Substitutions in a minibinder against a DUF6932 family protein from Methylobacteriaceae

Target sequence: MLAIAQRFGTSIERKAILNGLLDYRHELRARGLGNGFQWIDGSFIENVELNRGRPPADIDIVTVVRRPGGMSADDFGNFIDNNLDIIDPSIIKRQYKVDGYFIDLDADAEIVALDAVYWSGLFSHQRVTSLWKGMLSVSLESDDEEARNHLAEGQNNAQAA

Starting binder sequence: KKYSPEYLRIYFLAYGLLKLLRDGYDPKEVEEERKKLFKNMTKEEQKEFVKIFEKLLEDYKNN

Predicted complex (target, then binder):
């Protein structure tokens, strides 16, 4: 997360998006959705300020994660119903400004592979002329506190100047 | 209704497709990815995807 904050946290708008992502990641871990990783893609990882003359509006996130404590499918269905605020894309968008999706790593391996191909294919169409650069990948257990401190330092330095 | 993990998976796939179309991705390329996805879906899953997509599209028109 620190490297992503250093490379992409270059504006007030981008810092706000990254802080929203860090909040979302914190809630995911707090509710037992910390055994996995996320793919980061969309216009956020492009230089849209140069290419489009505006900042990115949001960040696209696929959370690839194991069920909390290895839950059965039935128990996971109940977990989903009780935790829609971190699972439902419309609620995640309103709360965290994240376009968030999931791959359940405890589903059948064929389903996991097919969904991974789908998300990879969808996001690859943002690449106009380059070889596939793919999505950024970051563990849910990462250097999030260092990333948050880096984002705050940038704001404090601007204020002090 | 209650979200099963299977329903929720289809919901995410449909939501993502619509979101990329709304973001101005090339509709022909997005449609090719939908076609690939459907080849590995059951008829029931395909019907559910379409129902979800149409509902999401209606909600988008109202925003």
């Amino acid at each position: 997360m620190l490297a992503i904050a250093q490379r992409f946290g270059t504006s007030i708008e981008r810092k706000a998006i990254l802080n929203g992502l860090l909040d979302y990641r914190h809630e995911l871990r707090a509710r037992g959705l910390g055994n996995g990783f996320q793919w980061i893609d969309g216009s956020f990882i492009e230089n849209v300020e140069l290419n489009r003359g505006r900042p990115p509006a949001d960040i696209d996130i696929v959370t690839v994660v194991r069920r909390p404590g290895g839950m059965s499918a039935d128990d996971f269905g109940n977990f989903i119903d009780n935790n829609l605020d971190i699972i439902d894309p419309s609620i995640i968008k309103r709360q965290y400004k994240v376009d968030g999706y999931f791959i359940d790593l405890d589903a059948d391996a064929e389903i996991v592979a097919l969904d991974a191909v789908y998300w990879s294919g969808l996001f690859s169409h943002q690449r106009v002329t380059s070889l596939w650069k793919g999505m950024l990948s970051v563990s849910l257990e990462s250097d999030d506190e260092e990333a948050r401190n880096h984002l705050a330092e940038g704001q404090n330095n601007a204020q002090a100047a | 209704k209650k979200y099963s993990p299977e329903y929720l998976r289809i919901y995410f796939l449909a939501y993502g497709l619509l979101k990329l179309l709304r973001d101005g991705y090339d509709p022909k390329e997005v449609e090719e990815e939908r076609k690939k996805l459907f080849k590995n879906m059951t008829k029931e899953e395909q019907k559910e995807f379409v129902k979800i997509f149409e509902k999401l599209l209606e909600d988008y028109k109202n925003n």

All structures and binding effects described here are model predictions, and experiments could give different results.

1. K2L+L13I+K19M+L20M is expected to reduce affinity sharply, and no reliable complex emerges. In the parent sequence, the binder's first helix sets Leu13 against target Tyr118 and Trp119 and Leu20 against target Leu122 and Phe123, while Lys19 forms salt bridges with target Asp58, Asp60 and Asp99. Methionine cannot pair with these acids, a plausible cause, though no substitution is isolated.

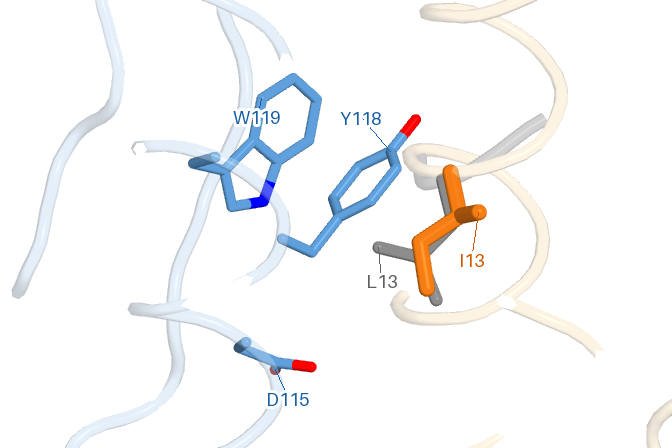
L13I near target Asp115, Tyr118 and Trp119, with the old side chain gray, the new one orange and target residues blue. Here and below, any dashes link polar atoms that lie close in one sampled model; a bond that most other predictions lack is treated as absent in the text.

2. L13T+E29Y+E33L+L37F is a far poorer predicted binder, again without a dependable pose. Threonine offers less nonpolar surface to target Tyr118 and Trp119, and leucine cannot reproduce the hydrogen bond from Glu33, on the binder's second helix, to target His125. Either change may contribute.

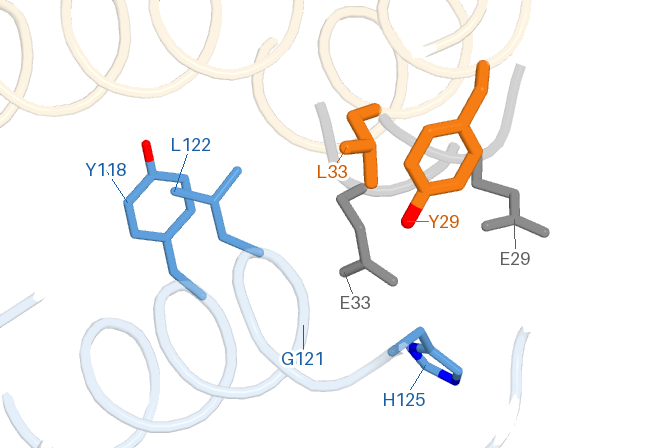
E33L and E29Y near target Gly121, Leu122 and His125.

3. With P5F+Y11F, the modelled interface deteriorates. Binder Pro5 rests on target Phe76, and phenylalanine extends this contact to Ile80, Phe102 and Asp104, while binder Phe11 still meets target Pro89. The broader packing does not explain the decline.

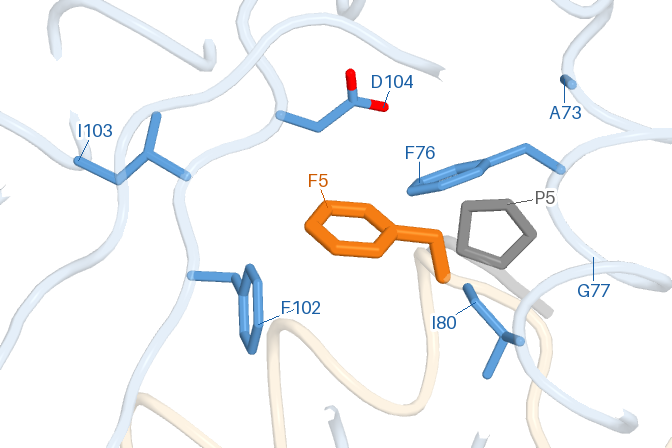
P5F near target Phe76, Ile80, Phe102 and Asp104.

4. Y11K+E29N leaves predicted affinity about unchanged. The pose shifts, binder residue 11 leaves target Pro89, and Asn29 lacks the glutamate's hydrogen bond to target His125. Neither original contact appears essential, and the parent sequence is retained.

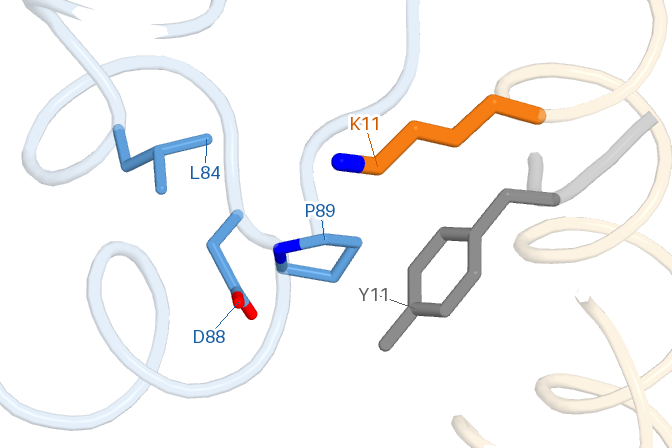
Y11K near target Leu84, Asp88 and Pro89.

5. R9K+Y15P+L20M+E33A is predicted to destabilize the complex severely, leaving its geometry uncertain. Proline removes the ring that binder Tyr15 lays against target Pro89 and Tyr101, and probably distorts the first helix. Changes to the salt bridge from binder Arg9 to target Asp115, or to binder Glu33's contacts, could also matter.

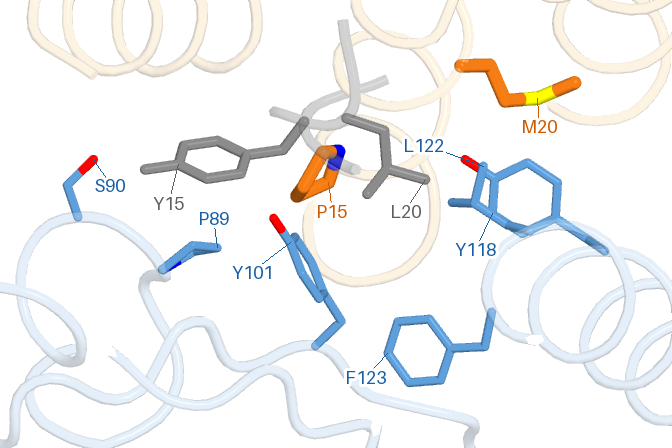
Y15P and L20M near target Pro89, Tyr101, Leu122 and Phe123.

6. G16T+E29Y has little effect on predicted affinity and is not kept. Binder Thr16 fills space beside target Tyr101, Trp119 and Leu122 and hydrogen-bonds to Tyr118. This may be offset as binder Leu13 loses its backbone bond to target Tyr118, Lys19 its salt bridge to target Asp60, and residue 29 its bond to target His125.

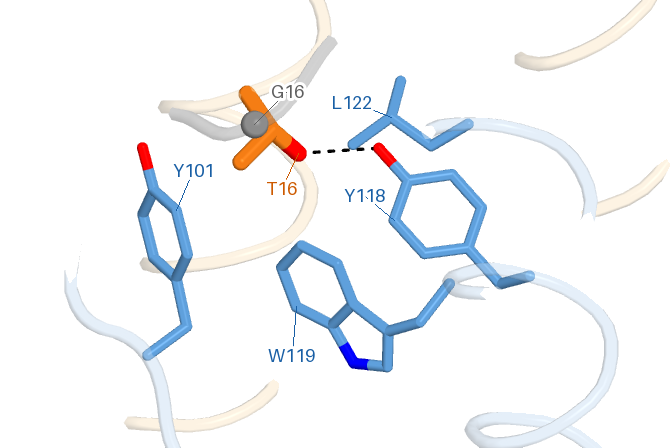
G16T near target Tyr101, Tyr118, Trp119 and Leu122.

7. V30T+L37F is a poorer predicted binder. On the second helix, Thr30 only grazes the target, while Phe37 adds target Leu114 to the existing Tyr118 contact. Binder Glu33 leaves target Gly121 and Leu122, suggesting that the larger ring may disturb how this helix sits.

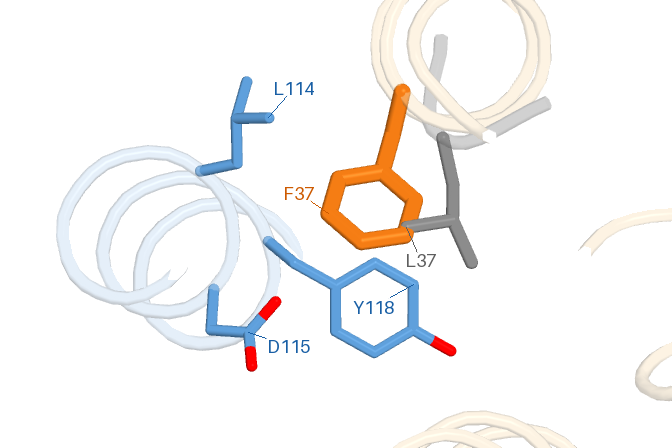
L37F near target Leu114, Asp115 and Tyr118.

8. Y11L+F12D is expected to enhance affinity and becomes the parent sequence. Binder Phe12 lies against target Pro89, Tyr101 and Phe102; aspartate keeps the Tyr101 contact and hydrogen-bonds to the Phe102 backbone. Binder Leu11 only brushes target Pro89, while Tyr3 gains a hydrogen bond to target Asp88 and the Leu17 backbone gains one to target Tyr118. A short polar group may suit the target strand better than a ring, although the substitutions are not tested separately.

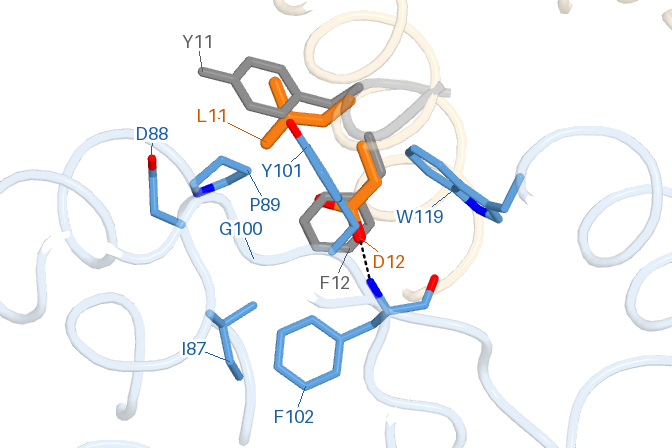
F12D and Y11L near target Pro89, Tyr101 and Phe102.

9. G16E+Y25W is expected to reduce affinity greatly and yields no trustworthy pose. Glutamate probably forces bulk and charge into the largely nonpolar space between binder Gly16 and target Tyr101, Tyr118, Trp119 and Leu122. Tryptophan also removes the hydroxyl of binder loop residue Tyr25, which hydrogen-bonds to the target His125 backbone.

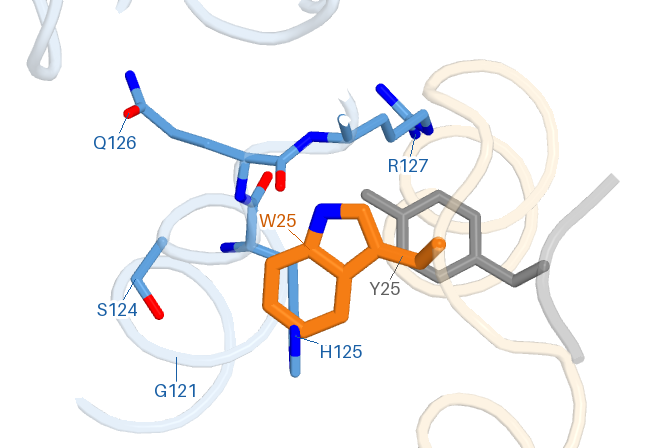
Y25W, superimposed on the parent sequence's pose, near target His125, Gln126 and Arg127.

10. For K2E+Y25N, the modelled interface is about as good as before, and the parent sequence stays. Binder residue 2 trades a hydrogen bond to target Asn78 for a backbone bond to target Asp81. Binder Asn25 loses the bond to target His125, but binder Glu29 forms one, possibly compensating.

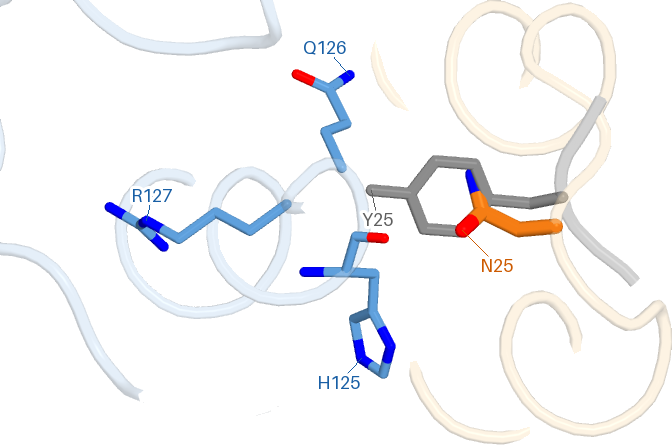
Y25N near target His125, Gln126 and Arg127.

11. P5F+N40K is predicted to destabilize the complex markedly. Binder Phe5 leaves target Phe76 for Asp104 and Ala107, Lys40 scarcely reaches target Leu114, and Tyr3 loses target Ile80. Both mutants containing P5F fare poorly, suggesting that a large ring is ill suited to the start of the first helix.

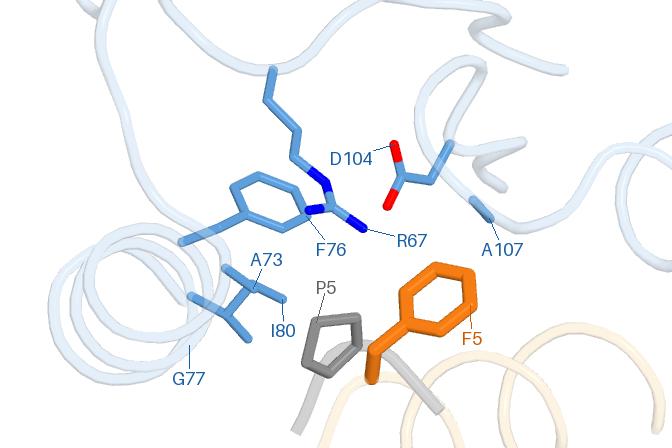
P5F near target Phe76, Ile80, Asp104 and Ala107.

12. Y3Q+L17V is a much poorer predicted binder. Tyr3, in the binder's N-terminal loop, lies against target Ile80 and Leu84 and hydrogen-bonds to Asp81 and Asp88; glutamine keeps only packing against Ile80 and Asp81. Binder residue 17 loses its backbone bond to target Tyr118, perhaps because β-branched valine fits a helix less well.

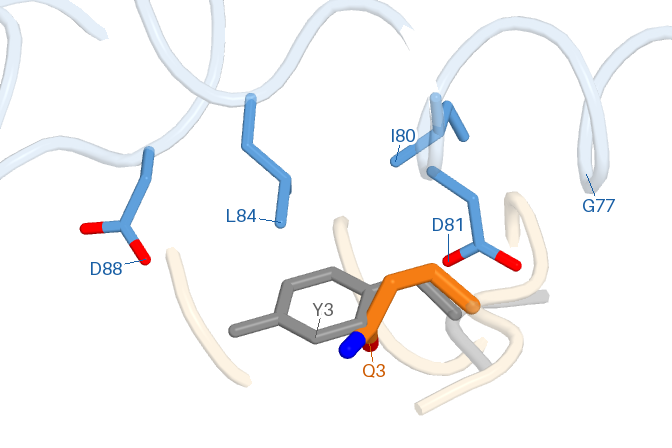
Y3Q near target Ile80, Asp81, Leu84 and Asp88.

13. With Y3L+R9G, the modelled interface deteriorates so far that no pose is credible. Leucine lacks the hydroxyl with which binder Tyr3 can bond to target Asp88. Glycine removes binder Arg9's salt bridge to target Asp115 and its packing against Ile111, and may loosen the helix.

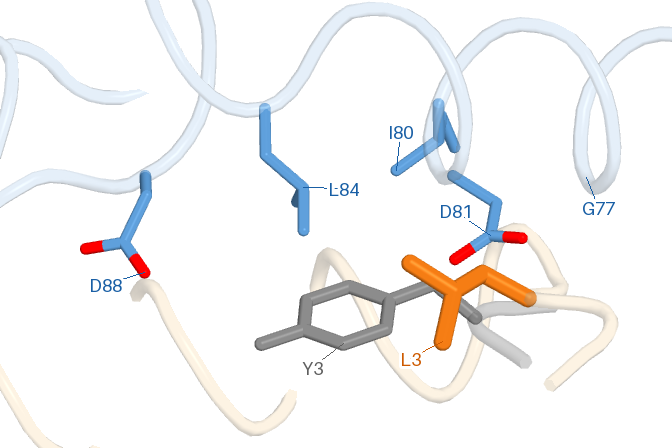
Y3L near target Ile80, Leu84 and Asp88.

14. Y15R+L20M+F38K+E48L is predicted to stabilize the complex and becomes the parent sequence. Binder Arg15 preserves the tyrosine's packing against target Pro89 and Tyr101 and adds a hydrogen bond to the Gly100 backbone. Binder Met20 still meets target Leu122, while Lys38 and Leu48 make no lasting target contact. Binder Lys2 gains a salt bridge to target Asp88, and Lys19 exchanges target Asp58 for Asp41. Arginine's long stem and polar tip offer a plausible explanation, though its effect is not isolated.

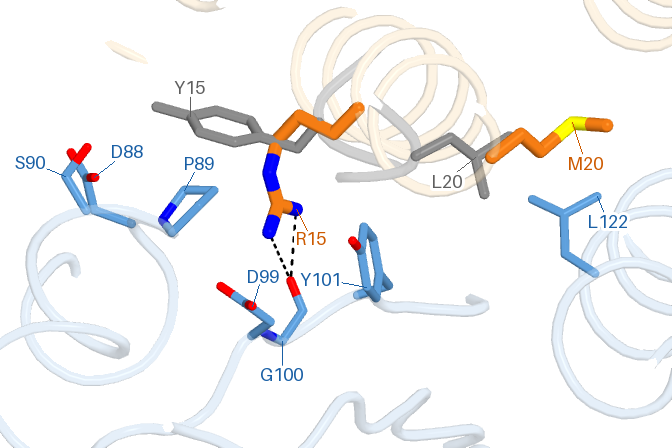
Y15R and L20M near target Pro89, Gly100, Tyr101 and Leu122.

15. D12E+L37Y is expected to reduce affinity substantially. Binder Glu12 still touches target Tyr101 but loses the bond to the Phe102 backbone, probably because it is too long. New interactions from binder Tyr37 to the target Leu114 backbone and from Arg15 to target Asp99 do not compensate.

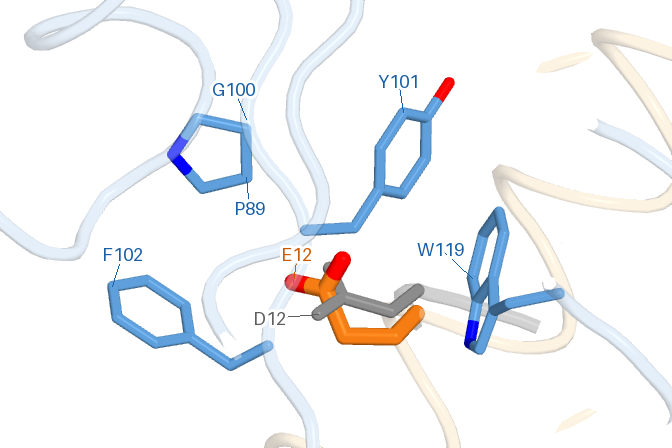
D12E near target Gly100, Tyr101 and Phe102.

16. P5A+R15Y+G16A+L17F is a far poorer predicted binder. Binder Ala5 keeps target Phe76 but loses Gly77 and Ile80, and residues 15 and 17 lose their hydrogen bonds to target Gly100 and Tyr118, respectively. These losses may outweigh the added packing of binder Ala16 against target Tyr101 and Trp119.

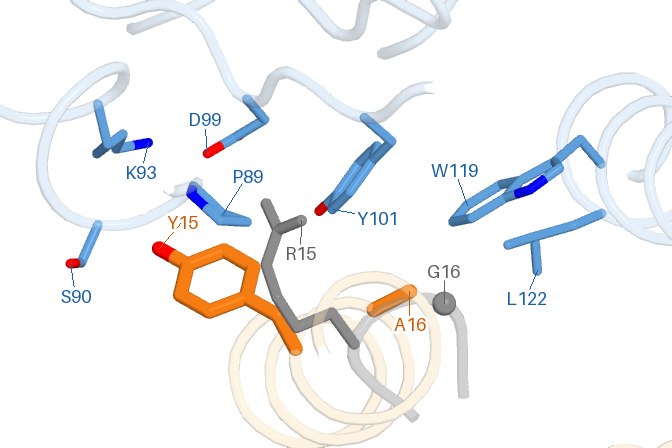
R15Y and G16A near target Pro89, Tyr101, Trp119 and Leu122.

17. K35Q+K61E leaves predicted affinity essentially the same and is not carried forward. These positions, on the binder's second and third helices, have no persistent target contact before or after. The salt bridge from binder Lys2 to target Asp88 disappears, so it seems dispensable.

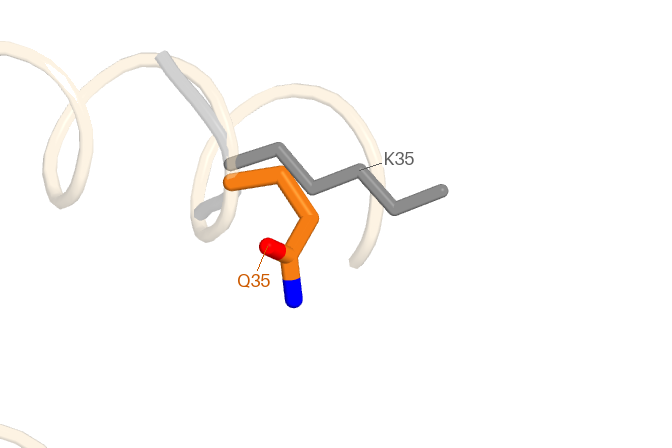
K35Q, with no target residue close enough to be drawn.

18. The modelled interface deteriorates sharply with K1R+L8F+R15Y+N40K. Binder Phe8 adds contact with target Ile80, and residues 1 and 40 keep similar contacts. Binder Tyr15 again lacks the bond to the target Gly100 backbone, consistent with a preference for arginine, although binder Tyr3 also loses its bond to target Asp88.

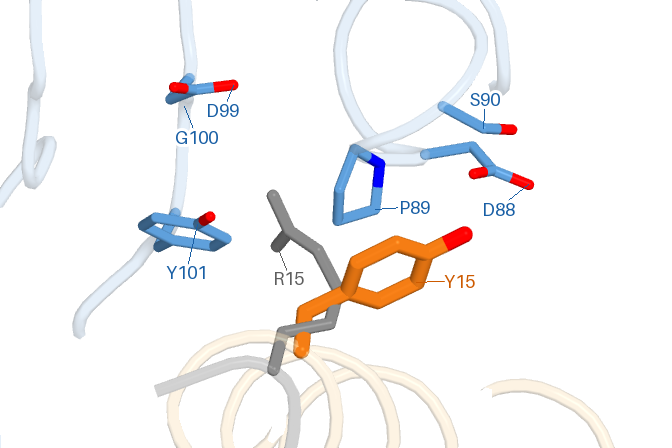
R15Y near target Pro89, Gly100 and Tyr101.

19. D12L+R34K is predicted to destabilize the complex considerably. Binder Leu12 lies against target Pro89, Tyr101 and Phe102, much as the original phenylalanine does, but its side chain cannot hydrogen-bond to the Phe102 backbone. Binder Lys2 also loses its bonds to target Asp81 and Asp88. Since binder residue 34 makes no sustained target contact, losing aspartate is the likelier cause.

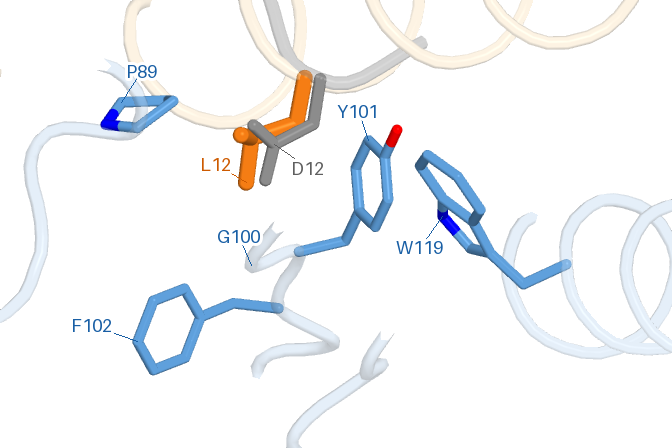
D12L near target Pro89, Tyr101 and Phe102.

The best design is mutant 14, which carries Y11L+F12D+Y15R+L20M+F38K+E48L. It is a far better predicted binder than the starting sequence, and its interface is modelled with confidence.

Final binder sequence: KKYSPEYLRILDLARGLLKMLRDGYDPKEVEEERKKLKKNMTKEEQKLFVKIFEKLLEDYKNN

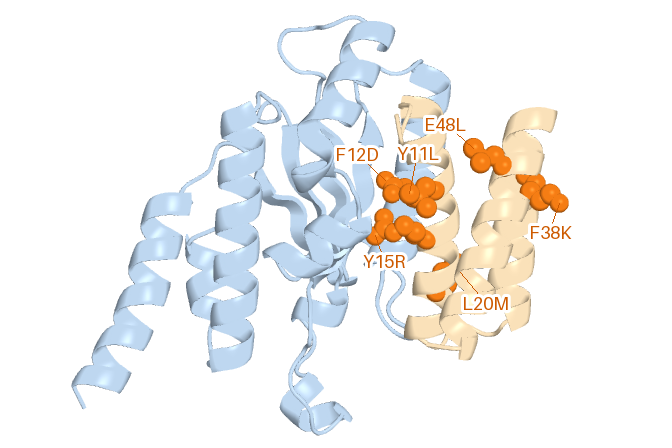
The final complex, with the target pale blue, the binder pale orange and side chains that differ from the start as orange spheres.

The predictions favor a first helix that combines nonpolar packing with hydrogen bonds to the target's strand backbone: short, acidic Asp12 for target Phe102, and long Arg15 for target Gly100, Pro89 and Tyr101. Near the binder's N-terminus they favor Tyr3 against target Ile80, Leu84 and Asp88, and compact Pro5 against target Phe76. They also support keeping binder Arg9 opposite target Asp115, Lys19 opposite target Asp41 and Asp60, and aliphatic residues at binder positions 13, 17, 20 and 37 along the target helix bearing Tyr118 and Leu122.

Binder positions 2, 11, 25, 29, 35 and 61 appear more tolerant, and position 16 accepts glycine or threonine. The predictions disfavor mutants with a longer or nonpolar residue at binder position 12, aromatic rings at 5 or 37, proline at 15, glutamate at 16, or loss of Tyr3, although each of these changes is seen only alongside others. Extra packing often brings no predicted gain on this target, particularly when it comes at the cost of a hydrogen bond to the strand backbone.